# Sequential edits to an antibody Fv against an OmpR/PhoB-type domain-containing protein from unclassified Mesorhizobium

Target, whose residues carry no prefix below: MSETCPCCRQPIPEIVDLTVDQSGILVRNGRFAALTRQEFSVFEDLRTAFPRMRSQEQLLTALYWDRPNEVPELKIIDVFVCKLRKKIKPLGLQIQTVWGQGYRFVPVATTGAANE

Starting antibody Fv, VH (prefix H:) and VL (prefix L:), each chain numbered sequentially: VH: DVQLQESGPSLVKPSQTLSLTCSVTGDSVTSGTWSWIRKFPGNRLEYMGYVNIIGSTFYNPSLKSRISITRDTSKNQYYLDLNSVTTEDTATYYCANIEEGYWGQGTLVTVSA VL: DIVLTQSPATLSVTPGNSVSLSCRASQSVSSELHWYQQKSHESPRLLIKYASTSVSGIPSRFSGSGSGTDFTLSINSVETEDFGMYFCQQLYSKLSTFGGGTKLEIK

Backbone model:
């Protein structure tokens, strides 16, 4: 049986040509995005949690786990996601809003392997 | 019926790299999230990290400078490398898929001079 | 890290009696909590997933309840094969953590 994503019914793709540098630089298909520390942390949390969805509370905990007395309001996560989406869209990467619940990394089927 | 089996050395010297293999049968290593967990003497369990469906990894921050988890989809295996071990790394090591509740039998690794 | 505190550390019980084991989280983990049994020289056995969802092949005398920070594993009419260690595990954060365990002893 072929595996499919339970949320989108598509085959679970490999993400090829994505290079992730720990300084917050993403490179894919000859394009790049420079993420702030918070944007990079959100991106990595969502990517490593795939296929699970992450709530705003879970993302906030992940970003501020070592600073529990400095935790901002939950809605700051929405701001980080908004900025992150704008930066990664040119790379062909997406983040799905799960309304009323949070966010999920969206793996996008790539055709790049055939054209490389 | 999914089965997980750990393999590797039972004795490792301090400062060396501990390397373990998990062989998965009955499921694909690319169809789930696959974890390494260890149990210290005294029954304390520690989550070490995982590799997910798309090959992304997460590591326990306490181990991040020393740990690597990789997989080989052609062999249907995934691996643990733990660098620079000390006697405090003596534990029973398990491979697991915690979302489905599948665990290997565990392998005791002793770090001793 | 999310700390899970299990109590009591040891529980002695006569077979036929019912018991409750406690797991308390240092912050909310929603319902993202599993319960395991581990007997000597065996791997952990999943009893209850996501706080209260039953697992196929596990006797119905095992049940789970709770959400947020306070969770309970209940064993109705304990049997002699139930002795061993019981652990809770949270999956709420990517860094999953385990409780220190409760040892169930048959009196």

Both the structures and the outcomes reported here were computed by a structure prediction model, and none has been tested by experiment.

## H:S56R

The first edit replaced a small polar residue in CDR-H2 with a long, positively charged one. In the parent sequence, here the starting design, H:S56 hydrogen-bonded to target residue R47 and packed against R47 and T48, neighbours on a target helix.

The mutant is predicted to bind worse, so the parent sequence was kept. The model gave no reliable placement for H:R56, and its new contacts are therefore unknown. A likely reason is that a bulky positive side chain was poorly suited to a spot beside R47, which has the same charge.

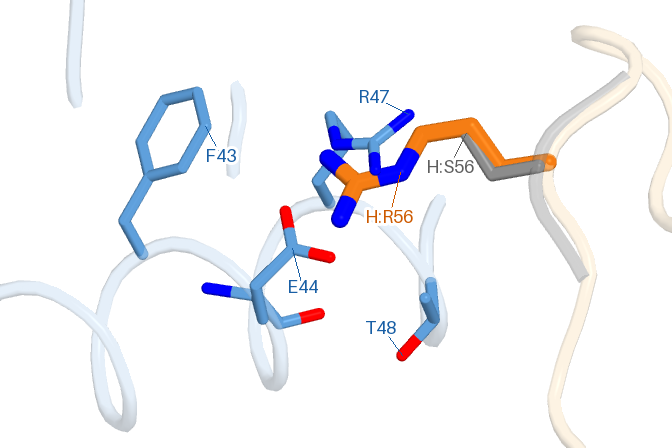
The close-up shows H:S56R laid onto the parent pose, with the old side chain in gray, the new one in orange and target residues including R47 and T48 in blue. Here and below, any dashes link polar atoms that lie close in one sampled model; the text goes by what most predictions agree on, which may be fewer bonds.

## L:Y92R

This edit moved to CDR-L3. L:Y92 made backbone hydrogen bonds to R54 and Q58 of the target, while its side chain packed on Q58.

Arginine here is predicted to be damaging, and the parent sequence again stayed in place. No trustworthy contacts could be read for L:R92. The exchange gave up an aromatic ring for a flexible charged chain, which may have cost the packing on Q58.

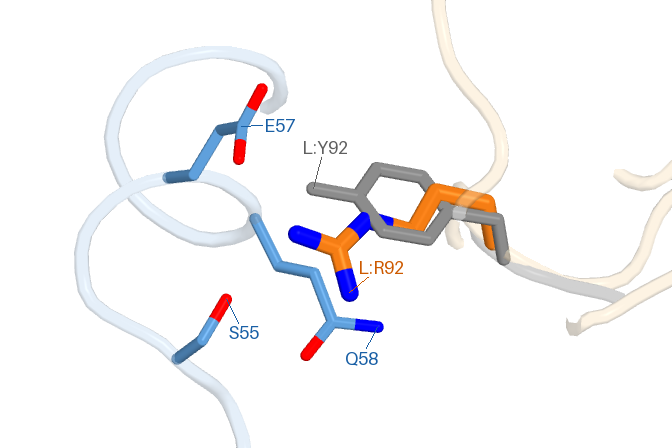
L:Y92R is laid onto the parent pose near target residues S55, E57 and Q58.

## L:S30D/L:Y92V

Two light-chain edits were made together. L:S30, in CDR-L1, had no steady contact with the target. L:Y92 was still the tyrosine described above, with backbone hydrogen bonds to R54 and Q58 and packing on Q58.

The double mutant scores below the parent sequence, which was retained. Neither new residue was placed with confidence. Valine is much smaller than tyrosine and has no ring, so lost packing on Q58 is a plausible cause, but the pair does not show how much L:S30D contributed.

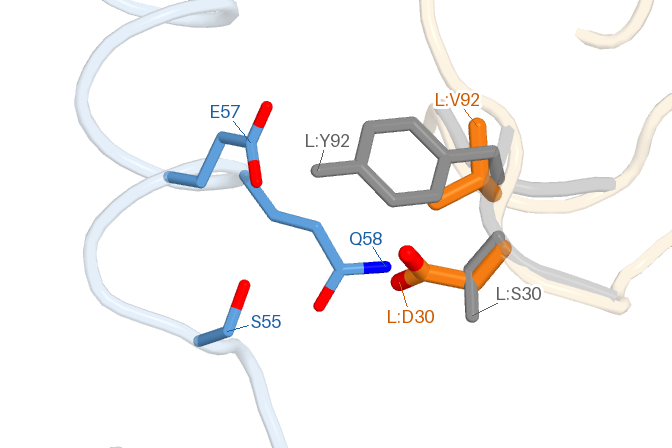
L:S30D and L:Y92V are laid onto the parent pose, with target residues S55, E57 and Q58 drawn.

## H:N52D/L:K94L

One edit fell in each chain. The side chain of H:N52, in CDR-H2, hydrogen-bonded to the target backbone at R47, T48 and F50. L:K94, in CDR-L3, formed a salt bridge with D45, hydrogen-bonded to T48 and packed on A49.

Predicted affinity decreases for this mutant, and the parent sequence did not change. The model was unsure of the pose, leaving both new side chains without dependable contacts. Leucine cannot pair with the negative charge of D45, and aspartate replaces a neutral amide with an acid. Either change could have hurt, and the trial does not separate them.

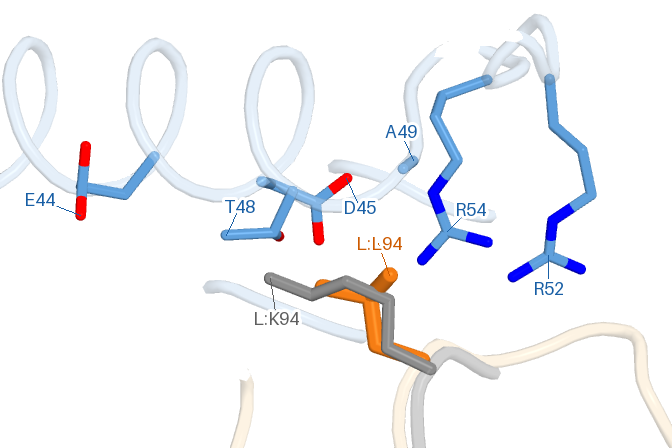
L:K94L is laid onto the parent pose near target residues D45, T48 and A49.

## H:Y50K

H:Y50 sits in CDR-H2. Its side chain hydrogen-bonded to the backbone of T48 and also packed on that residue.

Lysine is predicted to be advantageous, and H:Y50K was carried forward into a new parent sequence. The modelled contacts do not explain the gain. H:K50 made only slight contact with T48, and the light chain lost the backbone hydrogen bond from L:L91 to R52 as well as the L:K94 salt bridge with D45 and hydrogen bond to T48.

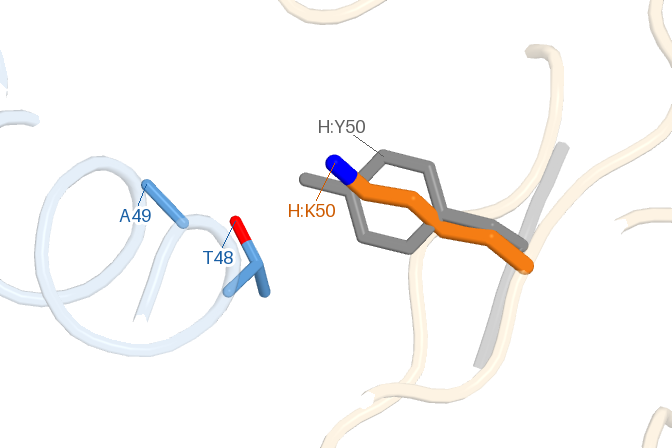
H:Y50K is shown beside target residues T48 and A49.

## H:I54V

This was a conservative edit in CDR-H2, trimming one nonpolar side chain to a slightly shorter one. In the current parent sequence, H:I54 packed against F50, F105 and P107, a nonpolar patch on the target.

The mutant is predicted to bind far worse, and isoleucine was kept. H:V54 had no reliably modelled contacts. Since valine is also nonpolar, the likeliest difference is size: the shorter side chain may have filled the patch less completely.

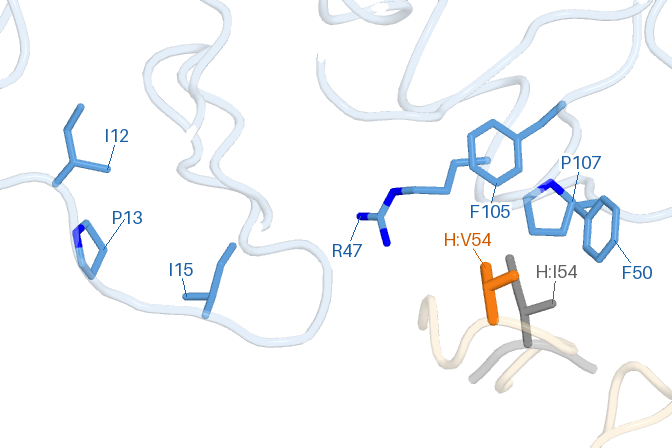
H:I54V is shown among target residues F50, F105 and P107.

## L:Y92W/L:K94R

Both edits were in CDR-L3, and each kept the general character of the old residue. L:Y92 still made backbone hydrogen bonds to R54 and Q58 and packed on Q58. L:K94 packed on D45.

The double mutant scores above its parent sequence and replaced it. L:W92 kept both backbone hydrogen bonds and the packing on Q58, and added packing on E57. L:R94 packed on D45 as lysine had. Elsewhere, H:R71 gained a salt bridge with E14, while L:E32 lost one with R52. The larger aromatic surface of tryptophan may have helped, although the two edits were never tested apart.

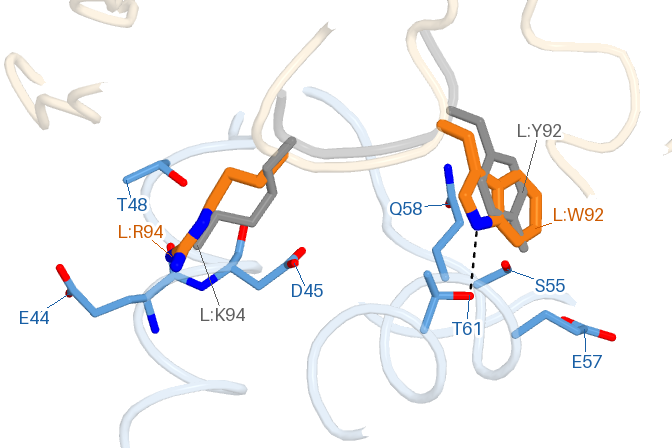
L:Y92W and L:K94R are shown near target residues D45, E57 and Q58.

## H:S56R on the updated parent sequence

The serine-to-arginine edit was tried again, now alongside H:K50, L:W92 and L:R94. H:S56 had kept its hydrogen bond to R47 and its packing on R47 and T48.

Predicted affinity decreases sharply, and serine remained in the parent sequence. Once more, the model could not settle on a placement for H:R56. The earlier inference still fits: a large, positively charged side chain was probably unwelcome next to R47.

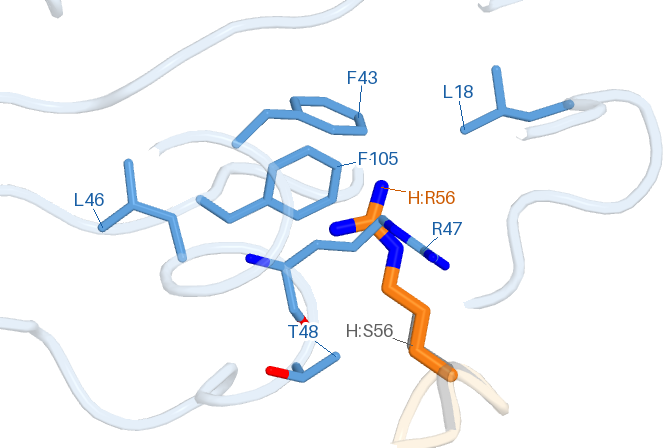
H:S56R is laid onto the updated parent pose near target residues R47 and T48.

## H:N52E

H:N52 still hydrogen-bonded through its side chain to the target backbone at R47, T48 and F50. This edit put a longer, negatively charged residue in its place.

Glutamate is predicted to be highly damaging, so the parent sequence was left as it was. No confident contacts were available for H:E52. A longer acid probably could not reproduce the hydrogen bonds made by the compact, neutral amide. This was also the only edit in the mutant, so the large loss belongs to this position.

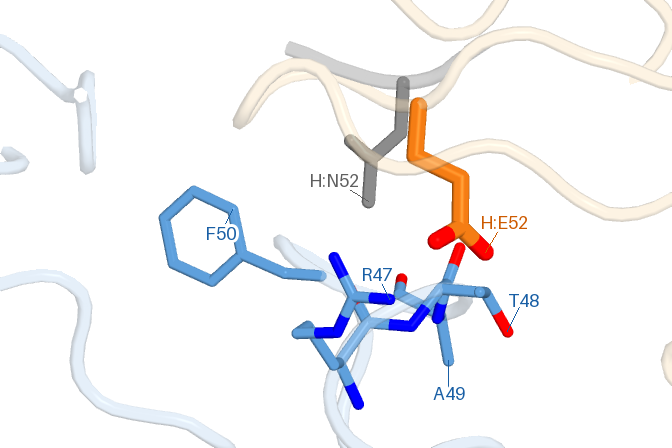
H:N52E is laid onto the parent pose near target residues R47, T48 and F50.

## L:E32Q/L:L91R

L:E32, in CDR-L1, made slight contact with Q58. L:L91, in CDR-L3, lay close to R52 and R54 without extensive packing. The edits removed a negative charge at the first position and introduced a positive one at the second.

This mutant is predicted to bind far worse, and neither edit was carried forward. The pose was too uncertain to assign contacts to L:Q32 or L:R91. Both changes made the binder more positive near two target arginines, so charge repulsion is a reasonable suspect, with the share of each edit unknown.

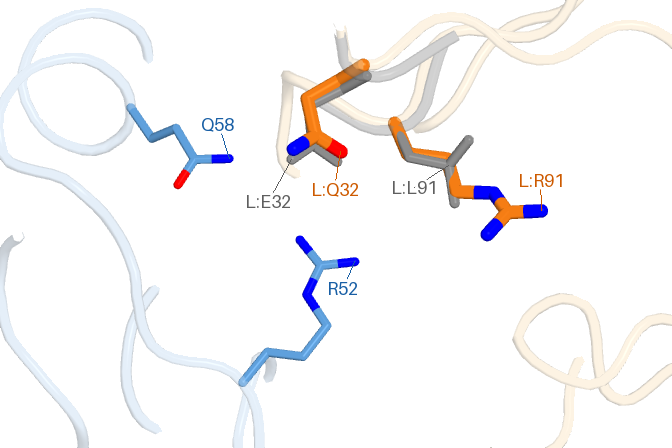
L:E32Q and L:L91R are laid onto the parent pose with target residues R52 and Q58.

## H:I53M/L:S93T

H:I53, in CDR-H2, packed on F50 and P51. L:S93, in CDR-L3, made only a slight contact with R54. Both edits added a little bulk.

The double mutant is predicted to bind better and became the parent sequence. H:M53 kept its packing on F50 and P51 and also reached I12, while L:T93 lightly touched R54 and T61. The longer nonpolar methionine offers a simple explanation for the added I12 contact, but a contribution from L:S93T cannot be excluded.

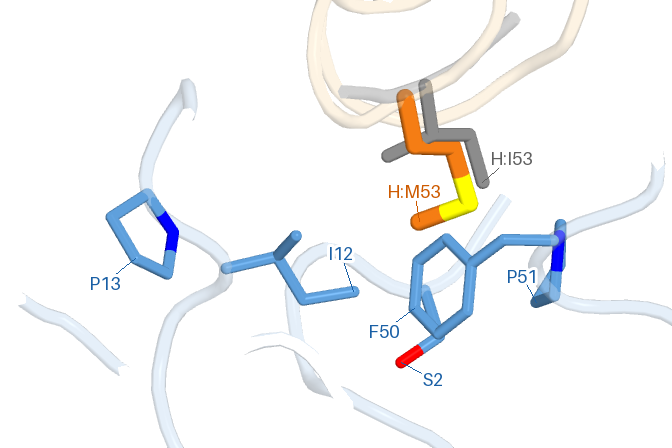
H:I53M is shown with target residues I12, F50 and P51.

## H:S28D/H:G55Y

Two heavy-chain positions at the edge of the contact area were changed. H:S28, in CDR-H1, lightly touched E3, and H:G55, in CDR-H2, did the same with E14.

The pair is predicted to be tolerated, with an affinity about equal to that of the parent sequence, which was kept. H:D28 placed a negative charge close to E3, which is also negative, and H:Y55 found no steady contact. Neither edit offered an evident new attraction, in keeping with the lack of gain.

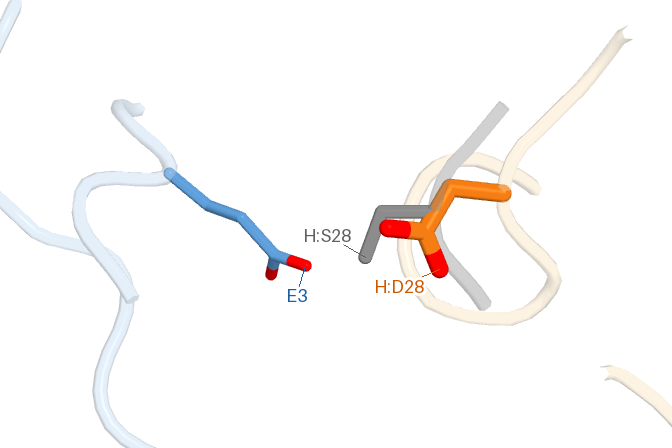
H:S28D is shown close to target residue E3.

## H:S56A

Position 56 of CDR-H2 was edited again, this time to a smaller, nonpolar residue. H:S56 hydrogen-bonded to R47 and packed on R47 and T48, as before.

Alanine is predicted to be advantageous, and H:S56A entered the parent sequence. H:A56 kept the packing on both target residues but gave up the hydrogen bond, and L:R94 lost a salt bridge with D45. The contact changes alone would not have forecast a gain. One possibility is that a small nonpolar side chain simply suited this packed spot better than a polar one.

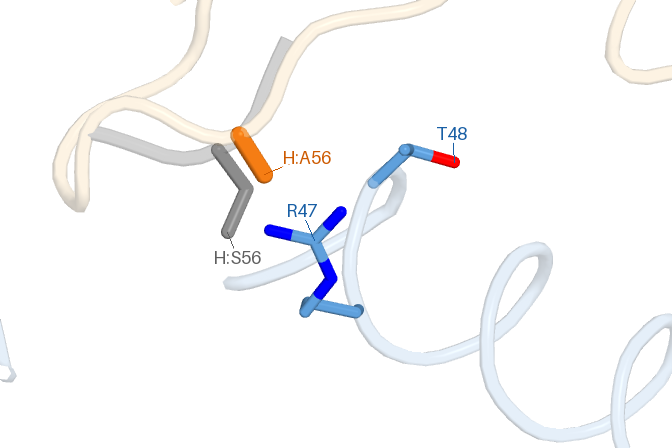
H:S56A is shown against target residues R47 and T48.

## H:T30K/L:Q27H

H:T30, in CDR-H1, had no steady target contact, and L:Q27, in CDR-L1, only lightly touched T61. The edits introduced a positive charge in the heavy chain and an aromatic ring in the light chain.

Predicted affinity increases, and both edits were carried forward. H:K30 came near E3 and I12, while L:H27 packed on W65. L:I2, a framework residue, also packed on W65, and L:R94 gained a hydrogen bond to T48. The aromatic pairing of histidine with tryptophan is a plausible source of the gain, but the lysine may have contributed too.

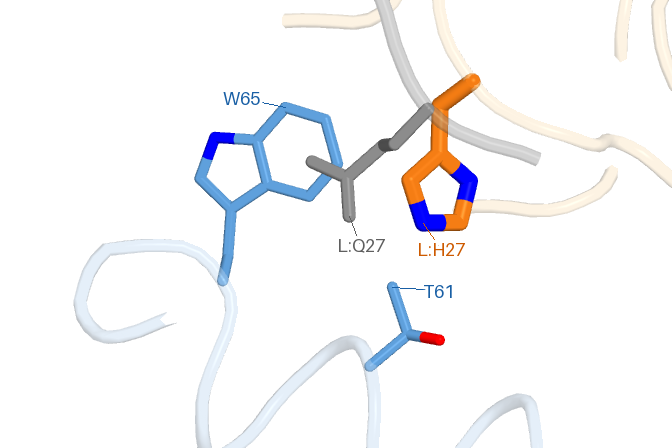
L:Q27H is shown near target residues T61 and W65.

## H:K50L/H:E99Y

By this point H:K50 hydrogen-bonded to the backbone of T48 and packed on it, firmer contacts than when lysine was first introduced. H:E99, in CDR-H3, made slight contact with R52.

The mutant scores level with the parent sequence, which stayed unchanged. H:L50 only grazed T48, whereas H:Y99 hydrogen-bonded to R52 and packed on it. In the light chain, L:W92 gained packing on T61, and L:R94 gained packing on E44 and a salt bridge with D45. Against that, L:I2 lost W65 and L:Y50 lost its hydrogen bond to R52. These gains and losses may have offset one another.

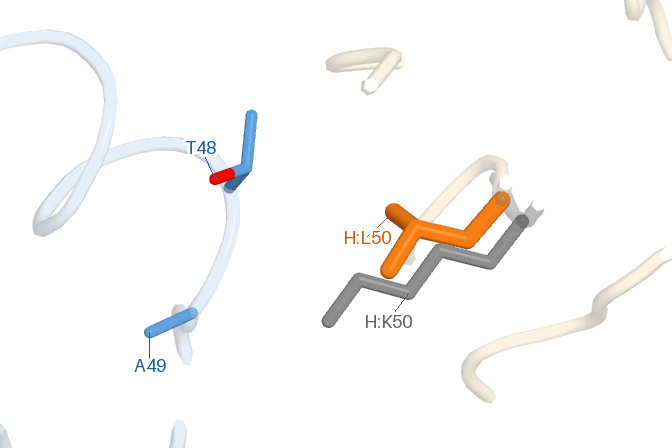
H:K50L is shown beside target residues T48 and A49.

## L:W92Q/L:R94N

Both CDR-L3 edits put smaller, uncharged polar residues in place of larger ones. L:W92 made backbone hydrogen bonds to R54 and Q58 and packed on E57 and Q58. L:R94 packed on D45 and hydrogen-bonded to T48.

The double mutant is predicted to bind far worse, and the parent sequence was kept. L:Q92 retained the backbone hydrogen bond to R54, used its side chain to bond to the backbone of Q58, and packed on Q58 and T61. L:N94 kept the bond to T48 but not the packing on D45. L:H27 gained a hydrogen bond to the backbone of W65, while H:K50 lost its bond to T48 and H:F58 its packing there. Losing both the aromatic surface and the positive charge near D45 probably outweighed the surviving hydrogen bonds.

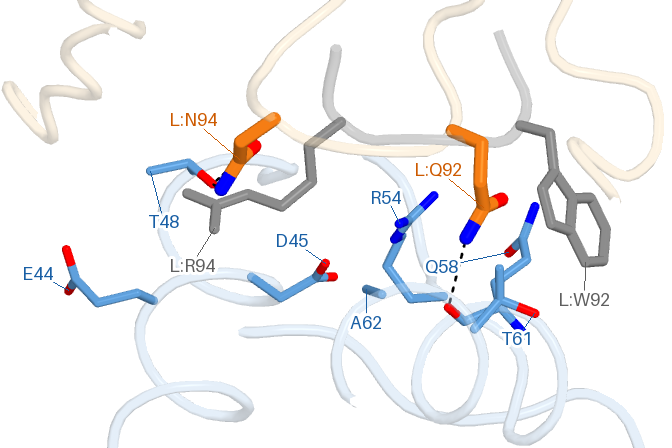
L:W92Q and L:R94N are shown near target residues D45, T48, Q58 and T61.

## The best design

The best design overall was the parent sequence established by H:T30K/L:Q27H. It combined H:T30K, H:Y50K, H:I53M, H:S56A, L:Q27H, L:Y92W, L:S93T and L:K94R, and its predicted affinity was far above that of the starting design.

Final design, VH and VL: VH: DVQLQESGPSLVKPSQTLSLTCSVTGDSVKSGTWSWIRKFPGNRLEYMGKVNMIGATFYNPSLKSRISITRDTSKNQYYLDLNSVTTEDTATYYCANIEEGYWGQGTLVTVSA VL: DIVLTQSPATLSVTPGNSVSLSCRASHSVSSELHWYQQKSHESPRLLIKYASTSVSGIPSRFSGSGSGTDFTLSINSVETEDFGMYFCQQLWTRLSTFGGGTKLEIK

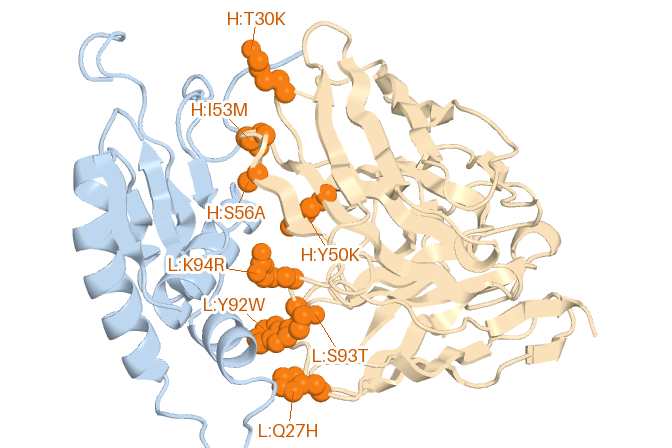
The whole final complex is shown with the target in pale blue, the binder in pale orange and the side chains that differ from the start as orange spheres.

## What this target wants from a binder

The predictions favored a CDR-H2 that was nonpolar at its tip and precise in its polar contacts. Position H:54 needed the full size of isoleucine against F50, F105 and P107, since even valine was costly. At H:53, a long nonpolar side chain suited I12, F50 and P51, with methionine preferred in a paired edit. H:N52 was best left alone: glutamate failed by itself, and aspartate failed in a pair. H:56 called for a small residue, with alanine ahead of serine and arginine poor both times. Lysine improved on tyrosine at H:50, but the leucine pair scored level, so a positive charge there was not shown to be essential.

In the light chain, L:92 favored a large aromatic residue beside E57 and Q58; arginine, valine and glutamine all appeared in weaker mutants, the last two in pairs. L:94 favored a long, positively charged side chain near D45 and T48, although every test there was paired. An aromatic residue at L:27 looked promising against W65, with the same caveat. Near R52 and R54, the predictions advised against adding positive charge or removing the negative charge of L:E32, though those two changes were tested only together.